# Designing a minibinder against a bacterial DUF5615 protein

The starting design is a 77-residue helical minibinder with no dependable placement on its target, a bacterial DUF5615 domain-containing protein. Nothing here is measured: every structure and outcome is a model's prediction.

Target sequence: MKLLIDECVGPSVVRWLKEQNHDVVSIYDDFAGMKDVHVLQKSVTENRILITHDKDFGELIFKKKYQHCGILFLKLLDQQPTSTMRILERIITKHSNDLRNNFVIVTEVNIRIIKPQNSFEL

Starting binder: MLKLKKYSKKQLKEIDKLADAFVKAFKKLKGNYEKEGEPFTRNDIKDYLLWKFVNEKGVDPEDMEEIFKKARKRLKQ

Predicted starting complex, target first:
């Protein structure tokens, strides 16, 4: 899976994802200090699913309507690397087909997939 | 087949309060965006408010579907 890992997720998770044979780009390792808009643009240009804890990406997508090609937003109470790896493994194993082009909100107990739809459901 | 979460009476009262808050915010944002000429669809407003409710109000993402159902009824006027 082609992934872009935001700086806030941390280096242990990046290492683990590389060991699982994913194609990983790490903002922490290679682009430390990069602004969120540029991180998002890089993910779209390189066709990578963006993995982040940073709520500012939700503002970029839903308020400012920036394009994305898939964002996995981790809303975790426990942000320790081992807990994060466990959640990511579950999502990648069970929901990998739900990530591309979707904004996916993940907690320890549930998942919400926001699809790019033109039809109004309200 | 959709799995429906069972809600207690206390949970339903809280969901009703959240649905009211959702409708109020929806109408306010819709009015503001129309005045500014922004190409914001009703679905765009729904998704932004889903984000705000989950991220800032701490609403369980699973509960947002029930909130939408109740908000939809209120918005039909």
């Amino acid at each position: 899976m082609k992934l872009l890992i935001d700086e806030c997720v941390g280096p242990s998770v990046v290492r683990w994802l590389k060991e699982q044979n994913h194609d990983v780009v790490s903002i922490y390792d290679d682009f430390a200090g990069m602004k969120d808009v540029h991180v998002l643009q890089k993910s779209v240009t390189e066709n990578r699913i963006l993995i982040t804890h940073d709520k500012d990406f939700g503002e970029l997508i839903f308020k400012k309507k920036y394009q994305h090609c898939g964002i996995l937003f981790l809303k975790l109470l426990d942000q320790q690397p081992t807990s994060t790896m466990r959640i990511l493994e579950r999502i990648i194993t069970k929901h990998s087909n739900d990530l591309r082009n979707n904004f996916v909100i993940v907690t320890e107990v549930n998942i919400r997939i926001i699809k790019p739809q033109n039809s109004f459901e309200l | 087949m959709l799995k429906l979460k069972k809600y207690s009476k206390k949970q339903l009262k809280e969901i009703d309060k959240l649905a009211d808050a959702f409708v109020k915010a929806f109408k306010k944002l819709k009015g503001n965006y129309e005045k500014e000429g922004e190409p914001f669809t009703r679905n765009d407003i729904k998704d932004y408010l889903l984000w705000k409710f989950v991220n800032e109000k701490g609403v369980d993402p699973e509960d947002m579907e029930e909130i939408f159902k109740k908000a939809r009824k209120r918005l039909k006027q």

Each step makes substitutions in the parent, the best binder so far.

## Step 1

Q: Trp51, in helix 2, has no assignable target partner. With Trp51 to Phe, is predicted binding tightened or loosened?

A: Loosened. The smaller ring leaves the placement unresolved, so contacts offer no explanation.

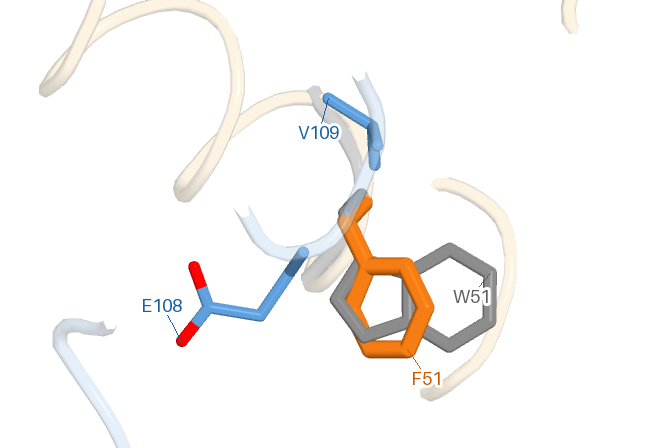
Trp51 to Phe, parent overlaid on the variant's pose, with the old side chain gray, the new one orange and target Glu108 and Val109 blue. These views use one predicted model apiece and draw its polar contacts as dashes; the description keeps to bonds found in a majority of the models.

## Step 2

Q: Tyr48, also in helix 2, has no known contacts. True or false: Tyr48 to Phe would outperform the parent in predicted binding.

A: False, it would underperform. The hydroxyl may matter, but the pose remains uncertain.

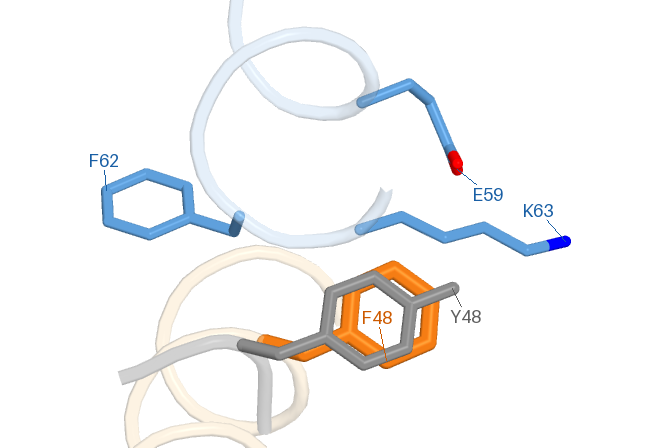
Tyr48 to Phe, with target Glu59, Phe62 and Lys63.

## Step 3

Q: Does Trp51 to Tyr reduce the modelled hold on the target?

A: Yes, the hold is reduced. This more polar ring brings no reliable contacts either.

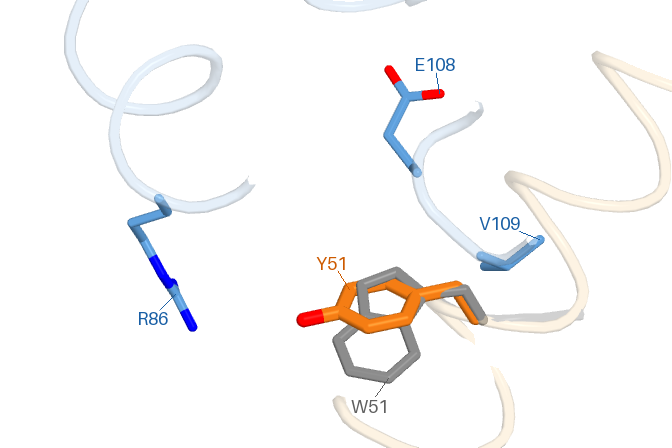
Trp51 to Tyr, overlaid on the variant's pose, with target Arg86, Glu108 and Val109.

## Step 4

Q: Tyr48 to Leu, Leu50 to Met and Glu56 to Asp alter helix 2, and Arg72 to Met alters helix 3, all without established contacts. Is predicted binding tightened or loosened?

A: Loosened. The binder stays unplaced, and no single substitution can be blamed.

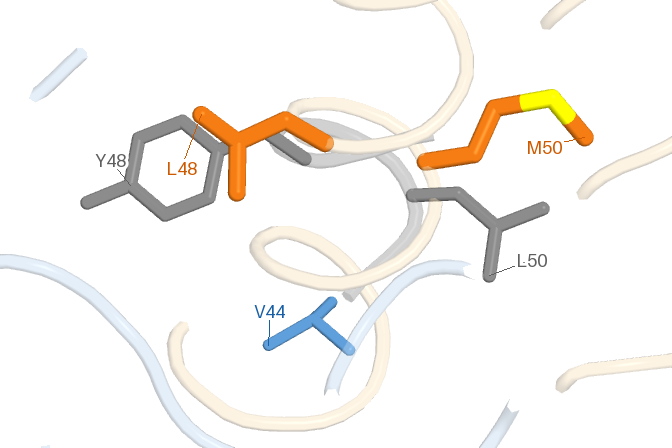
Tyr48 to Leu and Leu50 to Met, overlaid on the variant's pose, with target Val44.

## Step 5

Q: True or false: Glu56 to Gln alone would beat the parent in predicted binding.

A: False, it would do worse. A negative charge goes, but no trustworthy pose shows why that matters.

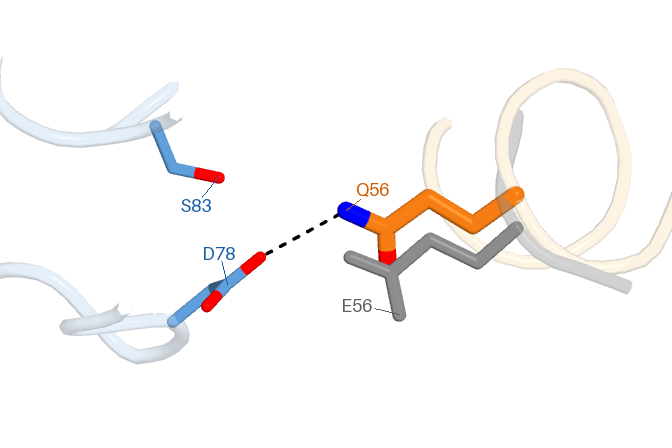
Glu56 to Gln, overlaid on the variant's pose, with target Asp78 and Ser83.

## Step 6

Q: Do Pro39 to Asp and Phe40 to Glu in a loop, with Lys46 to Asn in helix 2 and Arg72 to Leu, reduce the modelled hold? None has a known partner.

A: Yes. The binder becomes more negative, but its placement is too doubtful to identify a cause.

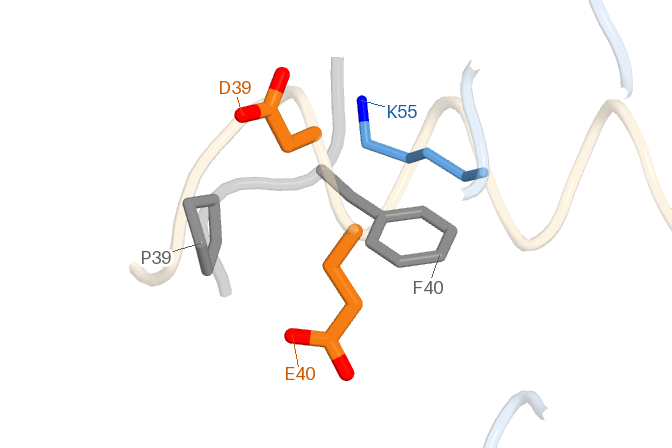
Pro39 to Asp and Phe40 to Glu, overlaid on the variant's pose, with target Lys55.

## Step 7

Q: With Trp51 to Arg, is predicted binding tightened or loosened?

A: Loosened, by the look of it. Trading a ring for a flexible, charged side chain settles no pose.

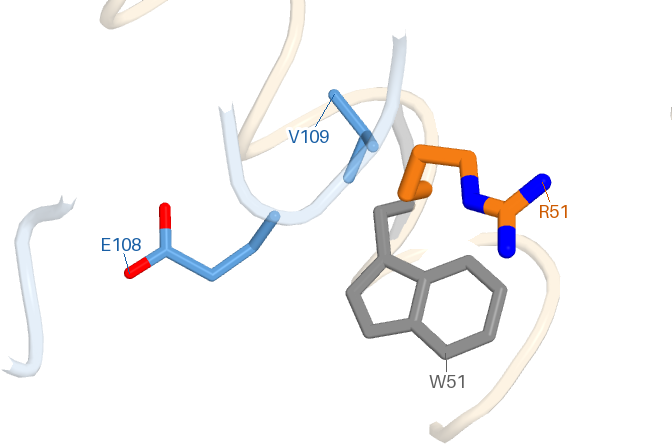
Trp51 to Arg, overlaid on the variant's pose, with target Glu108 and Val109.

## Step 8

Q: Asn43, in helix 2, has no assignable contacts. True or false: Asn43 to Gly with Arg72 to Tyr would outperform the parent in predicted binding.

A: False, the two would roughly tie. Neither has a credible placement.

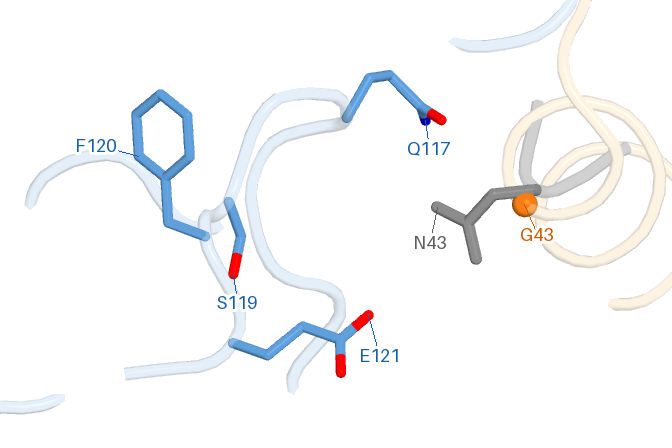
Asn43 to Gly, with target Gln117, Ser119, Phe120 and Glu121.

## Step 9

Q: Do Phe22 to Tyr in helix 1 and Pro61 to Trp in helix 3, both without known partners, reduce the modelled hold?

A: Yes. The added bulk might disturb the fold, though no reliable contacts are available to judge by.

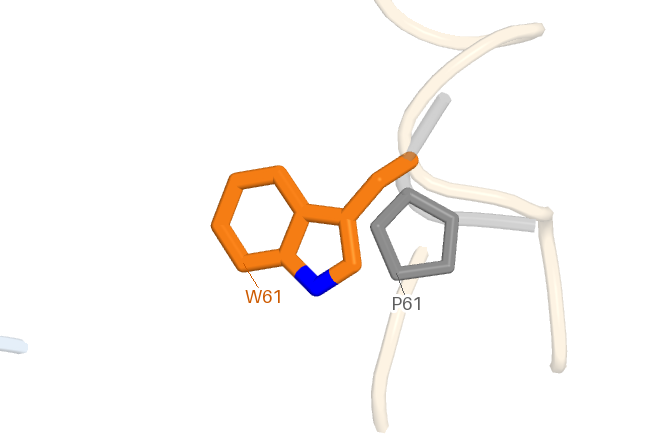
Pro61 to Trp, overlaid on the variant's pose, with no target residue close enough to draw.

## Step 10

Q: With Leu50 to Phe and Arg72 to Met, is predicted binding tightened or loosened?

A: Loosened. These hydrophobic replacements leave the pose uncertain, and the starting design remains the parent.

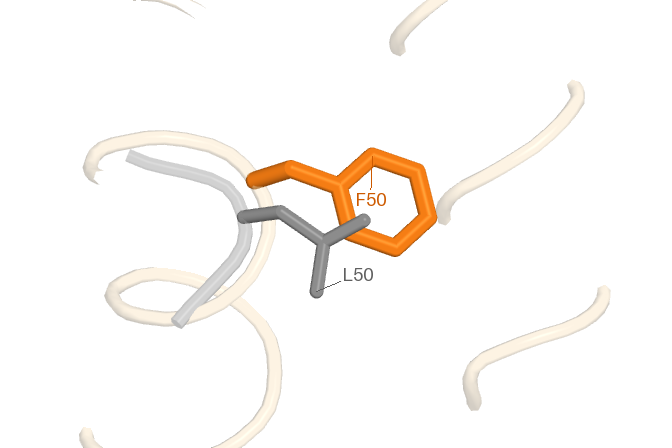
Leu50 to Phe, overlaid on the variant's pose, with no target residue nearby.

## Step 11

Q: Asn55, in helix 2, has no established partner. True or false: Asn55 to Leu would outperform the parent in predicted binding.

A: True, by a wide margin. The binder now has a well-defined pose, with Leu55 against target Phe73 and Lys75. Leucine probably suits that ring and the lysine's carbon chain better than a polar amide does, and it also favors a helix. This variant becomes the parent.

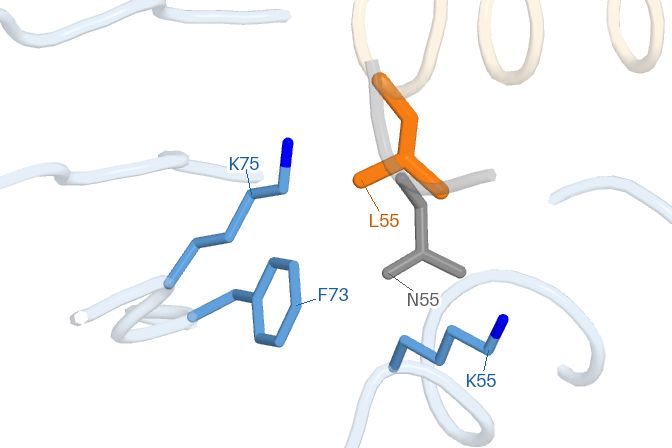
Asn55 to Leu, with target Lys55, Phe73 and Lys75.

## Step 12

Q: Trp51 now rests against target Gly58, Phe62, Phe73, Phe103 and Ile105, and hydrogen-bonds to target Glu59. Does Trp51 to Phe reduce the modelled hold?

A: No, the hold becomes firmer, and Phe51 is kept. It retains only target Gly58, Phe62 and Phe103. Binder Leu55 picks up target Ile105, while binder Pro61 leaves target Ile113. The smaller ring may fit more comfortably beside Leu55, which would explain why the same substitution does not help in step 1.

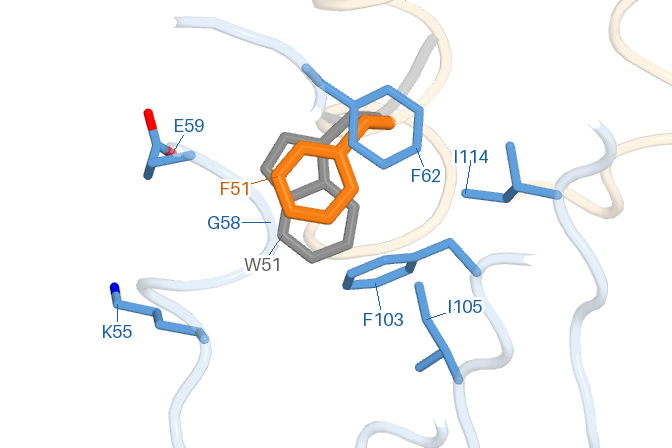
Trp51 to Phe, with target Gly58, Glu59, Phe62, Phe103 and Ile105.

## Step 13

Q: Binder Leu4 (loop) and Gln11 (helix 1) make no lasting contact, and Phe40 leans on target Lys63. Binder Lys46 touches target Leu122 and hydrogen-bonds to the backbone of target Phe120. With Leu4 to Asn, Gln11 to Glu, Phe40 to Lys and Lys46 to Arg, is predicted binding tightened or loosened?

A: Tightened, and all four carry forward. Arg46 keeps the lysine's contacts and also packs against target Phe120, Lys40 only grazes target Lys63, and the other two stay clear. Arginine's flat end may suit the aromatic ring, but the credit belongs to the group.

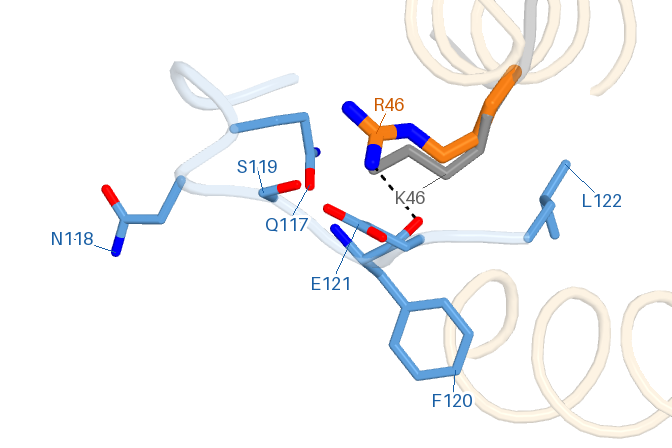
Lys46 to Arg, with target Gln117, Asn118, Phe120 and Leu122.

## Step 14

Q: Ala21, in helix 1, lies off the interface. True or false: Ala21 to Ile would beat the parent in predicted binding.

A: False, they would about tie, so the parent stays. Ile21 makes no steady contact either. Binder Glu38 gains a salt bridge to target Lys63 while binder Asp60 loses one to target Arg112, and these may cancel.

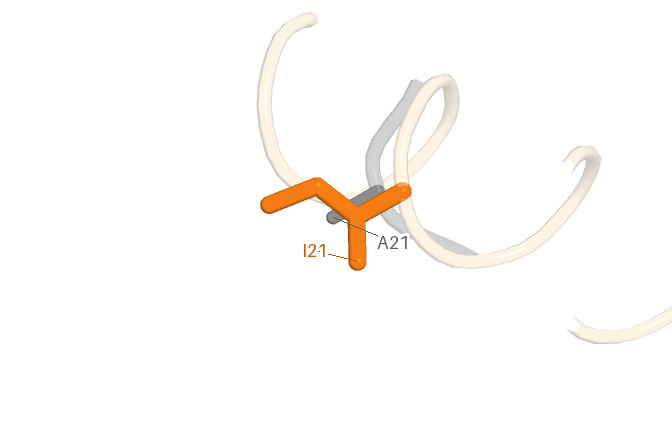
Ala21 to Ile, with no target residue close enough to draw.

## Step 15

Q: Lys40 and Phe51 sit as before, and binder Val54 meets target Arg112 and Ile114. Binder Arg72 lies against target Phe120 and Leu122 and hydrogen-bonds to the backbone of target Glu121. Do Lys40 to Asp, Phe51 to Pro, Val54 to Leu and Arg72 to Asp reduce the modelled hold?

A: Yes, severely, and the defined pose is lost. Proline is a plausible culprit, since it removes the ring and tends to break helices, but the other three may contribute.

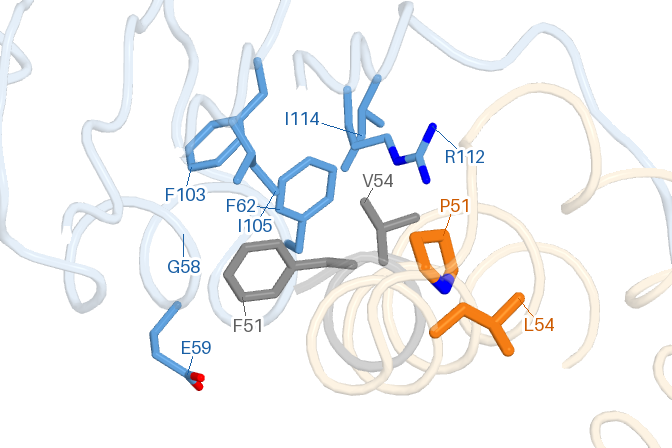
Phe51 to Pro and Val54 to Leu, overlaid on the parent's pose, with target Phe62, Phe103, Arg112 and Ile114.

## Step 16

Q: Lys27, in helix 1, has no stable contact, and Arg42, in helix 2, hydrogen-bonds to the backbone of target Leu122. With Lys27 to Arg and Arg42 to Asn, is predicted binding tightened or loosened?

A: Tightened, and both are kept. Arg27 stays clear, while Asn42 packs against target Leu122, which binder Phe22 and Arg46 release. Binder Phe26 gains target Phe120, and Asn43 touches target Ser119 and takes over Arg46's hydrogen bond to the Phe120 backbone. The shorter side chain may let the target's tail settle better, though neither substitution is tested alone.

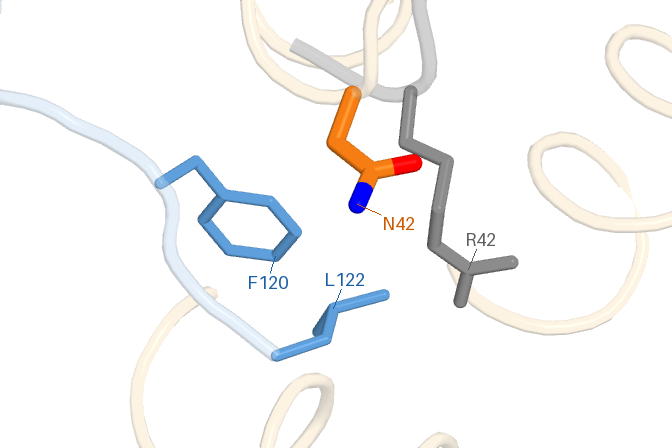
Arg42 to Asn, with target Phe120 and Leu122.

## Step 17

Q: Phe51 and Arg72 hold the contacts already described. True or false: Phe51 to Trp with Arg72 to Lys would outperform the parent in predicted binding.

A: False, it would underperform. Trp51 regains target Glu59, Phe73 and Ile105, but Lys72 and binder Phe26 both lose target Phe120, and several tail contacts revert to their earlier arrangement. Step 12 suggests that tryptophan is a cost here, and poorer cover of Phe120 may add to it.

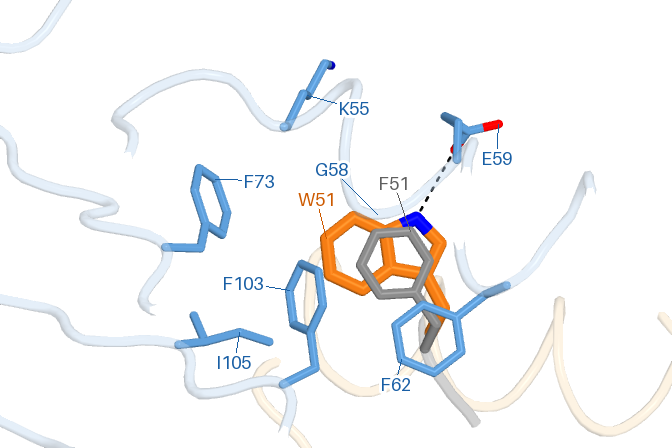
Phe51 to Trp, with target Glu59, Phe62, Phe73, Phe103 and Ile105.

## What the target wants

The best design comes from step 16 and includes the substitutions of steps 11, 12 and 13. It has a well-defined interface and is predicted to bind far better than the start.

Final binder: MLKNKKYSKKELKEIDKLADAFVKAFRKLKGNYEKEGEPKTNNDIRDYLLFKFVLEKGVDPEDMEEIFKKARKRLKQ

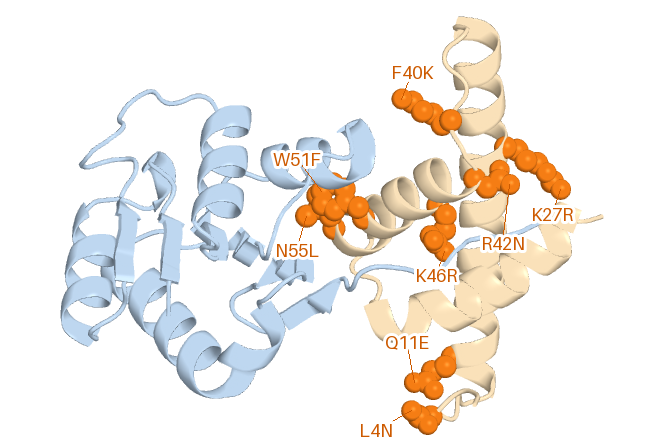
The final complex, with the target pale blue, the binder pale orange and side chains that differ from the start as orange spheres.

The predictions favor a hydrophobic face on helix 2. The clearest evidence is for leucine at binder position 55, against target Phe73, Lys75 and Ile105. Beside it, position 51 does better with phenylalanine than tryptophan, against target Phe62 and Phe103. Binder Leu50 and Val54 extend this face over target Ile114.

Polar groups line the edge. Binder Asp44 and Asp47 pair with target Lys65, and binder Tyr48 and Lys52 engage target Glu59. Phe120 and Leu122, in the target's tail, are covered by binder Phe26, Phe68, Leu75 and arginines 46 and 72, while binder Asn43 and Arg72 hydrogen-bond to the tail's backbone. These roles rest mostly on the modelled structure rather than on isolated substitutions.

The predictions argue against asparagine at 55 and, more tentatively, against proline within helix 2 or shorter side chains at 72. They also discourage chasing extra contacts for their own sake, since tryptophan at 51 touches more of the target yet fares worse once Leu55 is present.